The surface that this binder covered was the exposed edge of a β-sheet, together with the helix beside it, on an acylphosphatase from Lachnospiraceae. An edge strand offers unpaired backbone groups to which another strand can hydrogen-bond.

Target sequence: MANRKLIRQHMKITGRVQGVGFRYRARYAASNLGVTGWVKNEWDGSVALEAQGTIDQIDQMLKLINQSPYIQITWIDRKEVEISTCDTDFHIR

Starting minibinder, 84 residues: DEEEEEAEVEVGGRTFRLRIRLVPASPGSPYSVIYIDLYIPANGEVSDEEIERAVEKLERLAEEARRRNPNVIFVLRHVEEPPQ

Modelled complex:
Amino acid sequence: MANRKLIRQHMKITGRVQGVGFRYRARYAASNLGVTGWVKNEWDGSVALEAQGTIDQIDQMLKLINQSPYIQITWIDRKEVEISTCDTDFHIR
Amino acid sequence: DEEEEEAEVEVGGRTFRLRIRLVPASPGSPYSVIYIDLYIPANGEVSDEEIERAVEKLERLAEEARRRNPNVIFVLRHVEEPPQ
């Protein structure tokens, strides 16, 4: 069972998401799950998150991030993008 | 089961189709999630700028709705519309 197809998603995440440990929590979650990609703070107060893995891995990553009492996600704009072979780990930009 | 609803949003004279699904809060999950599927025509008739304007309008509408229901997370997904 489970969806084993590798996908890559670009996500714009809004809420109380900067200055609250989001990027470090994302990297920790990604490392534990085997998700590759990157996370970056944007000028408008949002966080850009690109994640490559199965849909279940990406959803679990978001769930782990949202468990923080300091992070309050209110909006996620997520779309599929092409798979990348240039990112072999998950890093903070 | 969650409820689904079809809707539309109009931006700059263009109408985008939406599918909206609510997953209500439950024991162990203190927030509701509203999924919004934004259908994008596959044939390239819609520019990136038009899509961005639609996304911005939907985010603004979500913020207005959240004032009434503050424990809601909105999740937007971009869905390529198949030819019909």
């Amino acid at each position: 069972m489970a969806n084993r197809k590798l996908i890559r998603q670009h996500m714009k995440i809004t809420g109380r998401v900067q200055g609250v440990g989001f990027r470090y929590r994302a990297r920790y979650a990604a490392s534990n799950l085997g998700v590759t990609g990157w996370v970056k703070n944007e000028w408008d107060g949002s966080v850009a998150l690109e994640a490559q893995g199965t849909i279940d891995q990406i959803d679990q990553m978001l769930k782990l991030i949202n468990q923080s009492p300091y992070i309050q996600i209110t909006w996620i704009d997520r779309k599929e993008v092409e798979i990348s072979t240039c990112d072999t780990d998950f890093h903070i930009r | 089961d969650e409820e689904e609803e079809e809707a539309e949003v109009e931006v700059g004279g263009r109408t985008f189709r939406l599918r909206i699904r609510l997953v209500p809060a439950s024991p162990g999950s203190p927030y509701s999630v509203i999924y919004i599927d934004l259908y994008i025509p596959a044939n390239g008739e819609v520019s990136d700028e038009e899509i961005e304007r639609a996304v911005e309008k939907l985010e603004r509408l979500a913020e207005e709705a959240r004032r009434r229901n503050p424990n809601v997370i909105f999740v937007l997904r971009h869905v390529e519309e198949p030819p019909q």

All structures and outcomes here were computed, and none was confirmed by experiment.

In the starting model, the binder's fourth strand ran along that edge, with F74 and L76 pairing with the backbone of target T74, I76 and R78. Their side chains gathered around target W75, as did E59 and A62 of the binder's first helix. Each mutant was made from, and compared with, the best design so far, called the parent. Mutations always refer to binder residues.

S29→E left predicted binding on par with the parent. The loop serine had no lasting contact with the target, whereas glutamate formed a salt bridge with target K63, and binder I73 also gained contact with target I76. An exposed charge pair may barely repay the cost of shedding water and ordering a loop. The mutation was not kept.

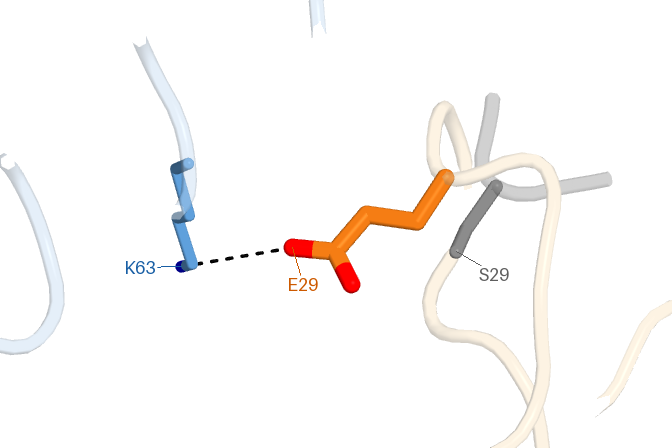
S29→E beside target K63, with the old side chain in gray, the new one in orange and the target in blue. Each close-up shows one of several predicted models, with close polar atoms joined by dashes; the discussion ignores those that don't recur across predictions.

I73→L, compared with the parent, was predicted to enhance affinity. On the fourth strand, isoleucine had touched only target I73, while leucine also reached T74, W75 and I76. The two are equal in size, so branching farther from the backbone probably gave a better fit. This mutant became the parent.

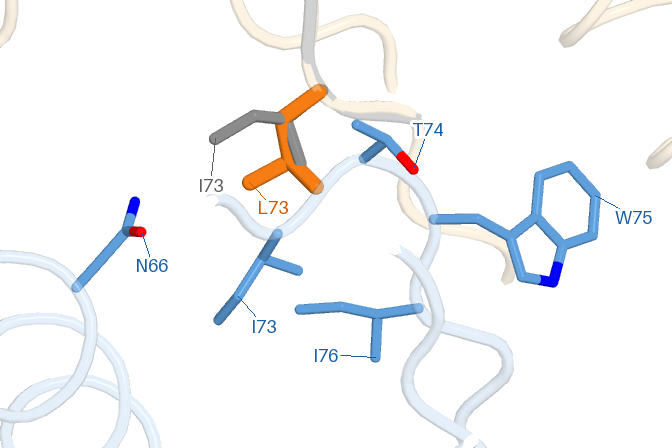
I73→L among target N66, I73, T74, W75 and I76.

With L58→D included, the binder was expected to fall far short of the parent. The helix leucine had only grazed target W75, and the mutant could not be placed reliably on the target. So slight a contact hardly explains the loss; aspartate, charged and a poor helix former, may have disturbed the binder's own fold.

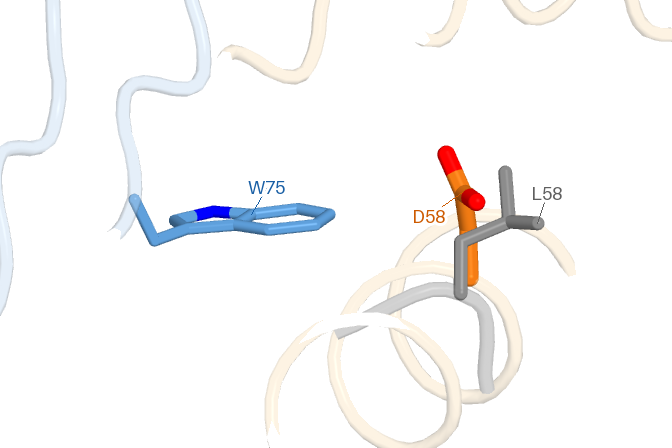
L58→D near target W75, overlaid on the parent's pose.

After V46→P + E59→R + H78→Q, the modelled binder held on far more loosely than the parent. Loop position 46 made no steady target contact either way. Arginine at 59 stayed against target W75 but lost the parent's salt bridge to K12 and hydrogen bond to T14. On the fourth strand, glutamine at 78 still touched target K79 and traded a hydrogen bond to D77 for backbone pairing with R78. This mutant alone could not assign the blame.

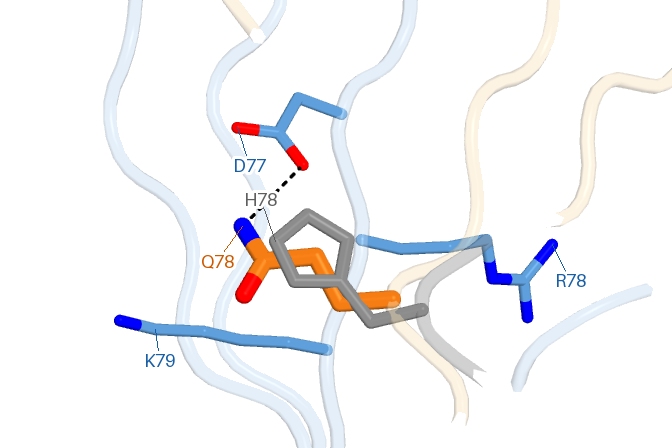
H78→Q with target D77, R78 and K79.

L58→F + L76→Q + R77→W gave much looser predicted binding, with no dependable placement. Binder L58 and R77 had only brushed target W75 and R78, respectively, but L76 had rested on target W75 and D77 within the paired strand. A polar glutamine plausibly suited that spot poorly, though its effect was not isolated.

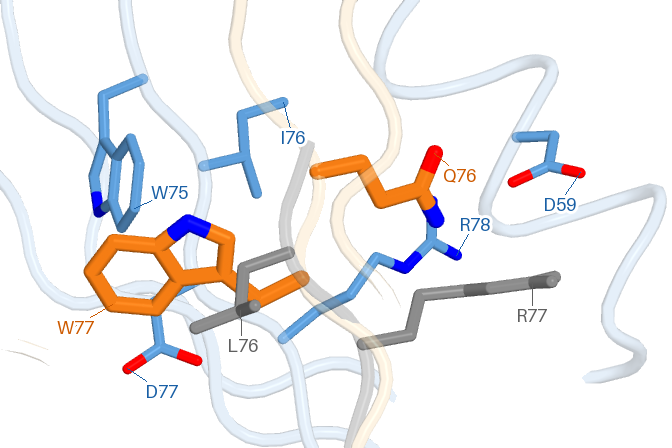
L76→Q + R77→W overlaid on the parent's pose, with target D59 and W75 through R78.

Y31→I + E59→D + R77→M was predicted to reduce affinity sharply. Loop position 31 lost its light touch on target N66, and the shorter acid at 59 kept target W75 but lost K12 and T14. Methionine lay against target R78 and K79, while binder R66 and H78 gained hydrogen bonds to the target backbone. These additions did not rescue the mutant, and no single cause stood out.

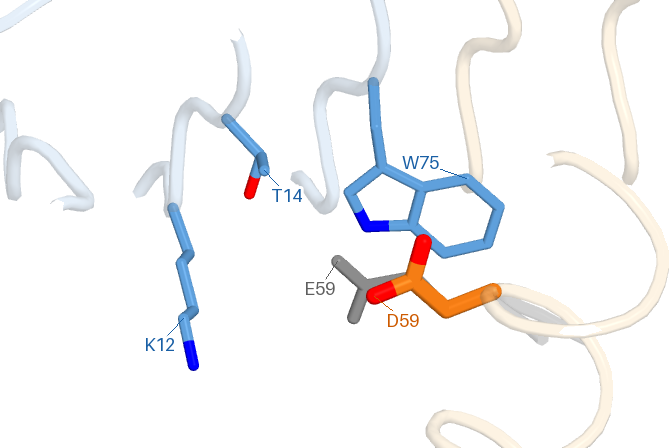
E59→D with target K12, T14 and W75.

Carrying L73→W, the binder was expected to underperform the parent badly. Tryptophan touched target N66 and I73 but gave up leucine's contacts with T74, W75 and I76. The ring was probably too bulky to lie along the strand, suggesting that shape mattered here as well as hydrophobicity.

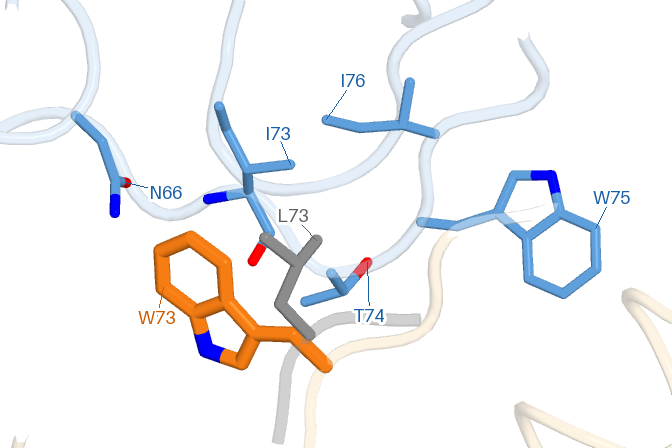
L73→W with target N66 and I73 through I76.

After E59→R alone, the modelled binder held on about as tightly as the parent, which stayed in place. Arginine kept the packing on target W75 and lost the bonds to K12 and T14, so those polar links appeared dispensable. By inference, the earlier loss with V46→P + E59→R + H78→Q involved one or both of the other mutations.

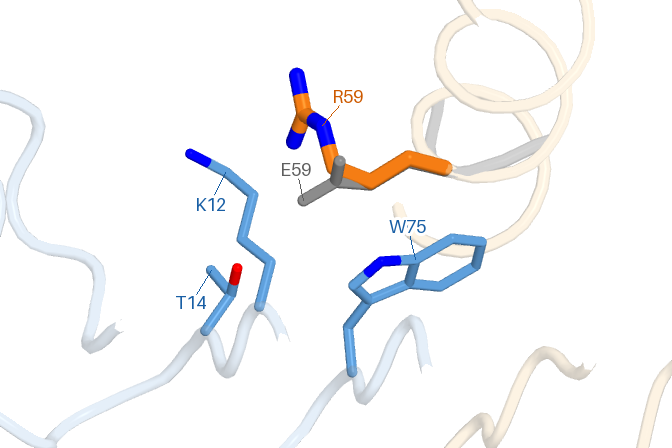
E59→R with target K12, T14 and W75.

R66→S + F74→A + L76→S came out far looser than the parent in the prediction, with no trustworthy bound arrangement. The binder's helix residue R66 had leaned on target T74, and F74 and L76 on target W75. Shrinking all three probably removed much of the buried surface, which backbone pairing alone may not replace.

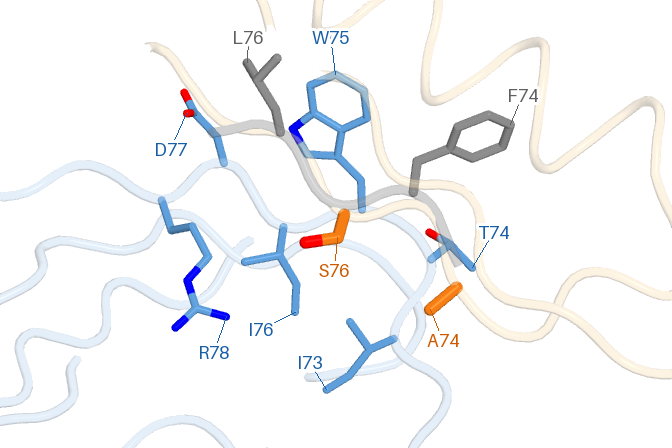
L76→S + F74→A overlaid on the parent's pose, along target I73 through R78.

L58→D + V72→Q + L73→Y was predicted to weaken affinity greatly, and the mutant's position on the target was uncertain. The binder's strand residue V72 had only skimmed target T74, while L73 had covered target I73 through I76. L58→D had been very damaging alone, so little could be learned about its companions.

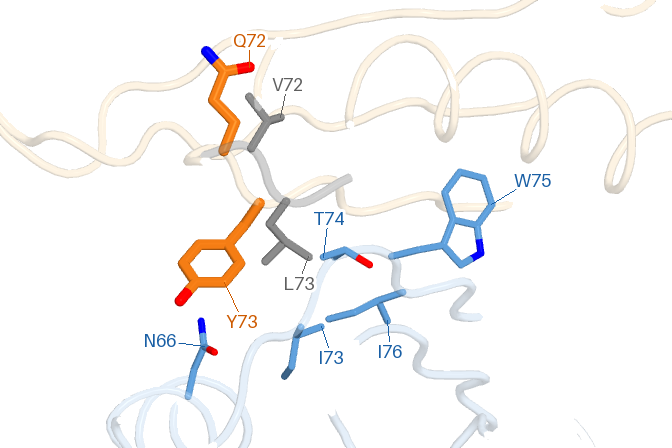
L73→Y + V72→Q overlaid on the parent's pose, with target N66 and I73 through I76.

With R77→D, the binder was expected to outbind the parent. This fourth-strand arginine had hardly met target R78, a like charge. Aspartate packed against it and formed a salt bridge, probably turning repulsion into attraction. Although binder E59 lost its hydrogen bond to target T14, this mutant became the parent.

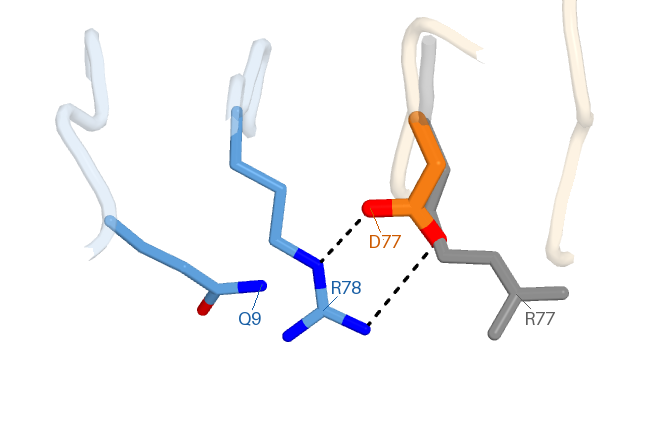
R77→D with target Q9 and R78.

After Y35→E + E59→T + V75→W, the computed hold was far looser than the new parent's, and no reliable pose emerged. Y35, on the binder's third strand, had grazed target R78; E59 had lain on target W75, and V75 on target I76 and R78. Crowding by tryptophan or lost packing at 59 could have contributed, but the effects were not separable.

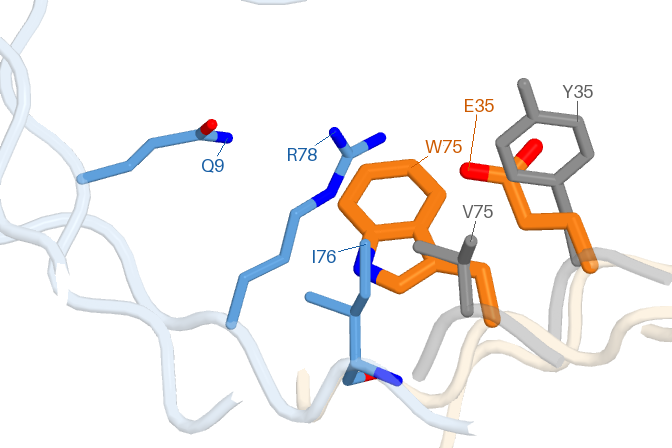
V75→W + Y35→E overlaid on the parent's pose, with target Q9, I76 and R78.

L76→F made predicted binding much looser than the parent's. Leucine had fitted against target W75 and D77 while its backbone paired with I76 and R78; the mutant had no convincing placement. The larger, rigid ring may have kept the strands apart.

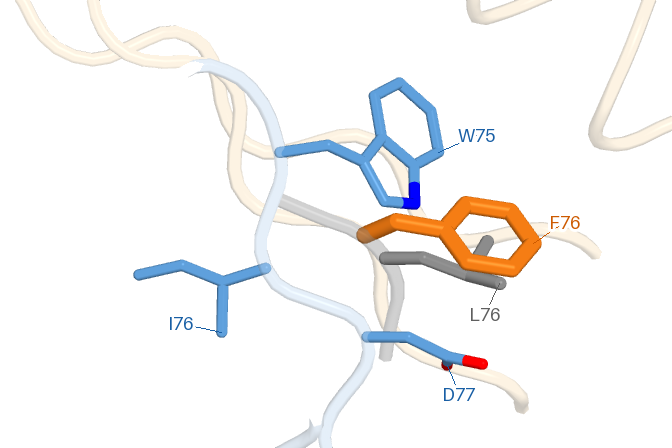
L76→F overlaid on the parent's pose, with target W75, I76 and D77.

V75→I, compared with the parent, was predicted to preserve affinity. Both side chains are β-branched and suit a strand, and both sat on target I76 and R78. The extra carbon found no new partner, and the parent was unchanged.

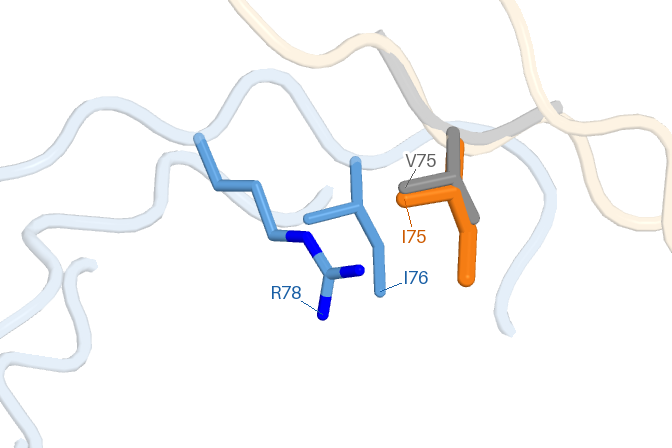
V75→I against target I76 and R78.

With R66→N + V72→S + F74→A included, the binder was expected to trail the parent by a wide margin. Binder R66 had rested on target T74, which V72 only skimmed, and F74 had packed against target W75 while pairing with the backbone of T74 and I76. How the mutant sat on the target was unclear. Both mutants containing F74→A fared very poorly, suggesting that the ring mattered, although that mutation was never tested alone.

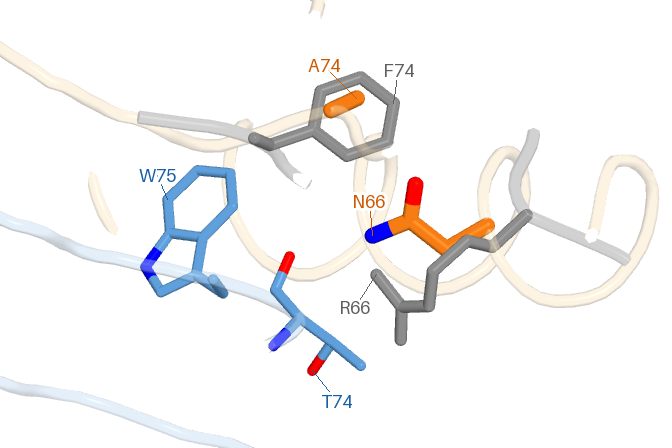
F74→A + R66→N overlaid on the parent's pose, with target T74 and W75.

After Y31→F + E59→R + V75→I, the modelled binder held on more tightly than the parent. Phenylalanine settled on K63 and N66 of the target helix, where tyrosine had only brushed N66 and the nearby strand residue Q72. Positions 59 and 75 kept their partners. Binder Y35 gained a hydrogen bond to target D59, while binder L73 and D77 lost packing on target W75 and R78, respectively, though the salt bridge survived. E59→R and V75→I had each been neutral alone, making the more hydrophobic ring a plausible contributor, but Y31→F was never tested singly. All three were kept.

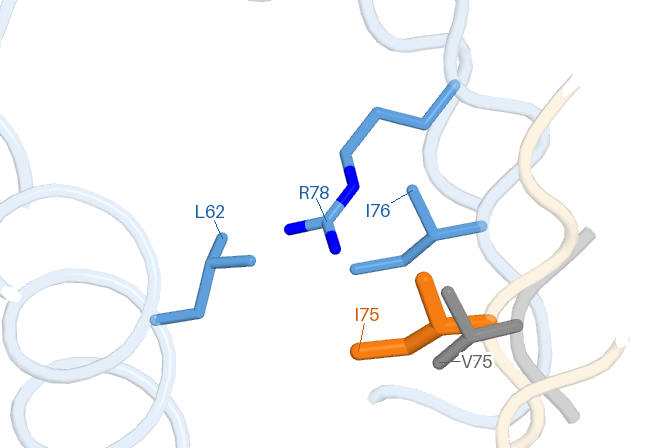
V75→I with target L62, I76 and R78.

That mutant was the best overall. It carried Y31→F + E59→R + I73→L + V75→I + R77→D, had a confidently modelled interface, and was predicted to bind far better than the start.

Final sequence: DEEEEEAEVEVGGRTFRLRIRLVPASPGSPFSVIYIDLYIPANGEVSDEEIERAVEKLRRLAEEARRRNPNVLFILDHVEEPPQ

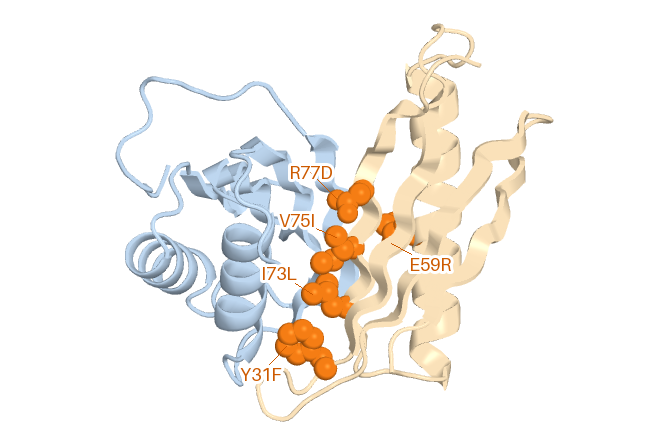
The whole final complex, with the target in pale blue, the binder in pale orange and side chains that differ from the start as orange spheres.

Taken together, the predictions favored a binder strand paired with the target's edge through F74 and L76, with those side chains and the helix enclosing target W75. Along that strand they preferred leucine at 73 and 76, valine or isoleucine at 75, and aspartate at 77 facing target R78, with binder H78 retained against target D77 and K79. Helix position 59 accepted glutamate or arginine, suggesting that packing on target W75 mattered more than charge. The best design also met the target helix through F31 and Y35, although that gain came only in combination.

The clearest things to avoid were tryptophan at binder position 73, phenylalanine at 76 and aspartate in place of L58. Combinations that trimmed F74 or made L76 polar were also predicted to fare very poorly, and an extra salt bridge from loop position 29 brought no computed benefit.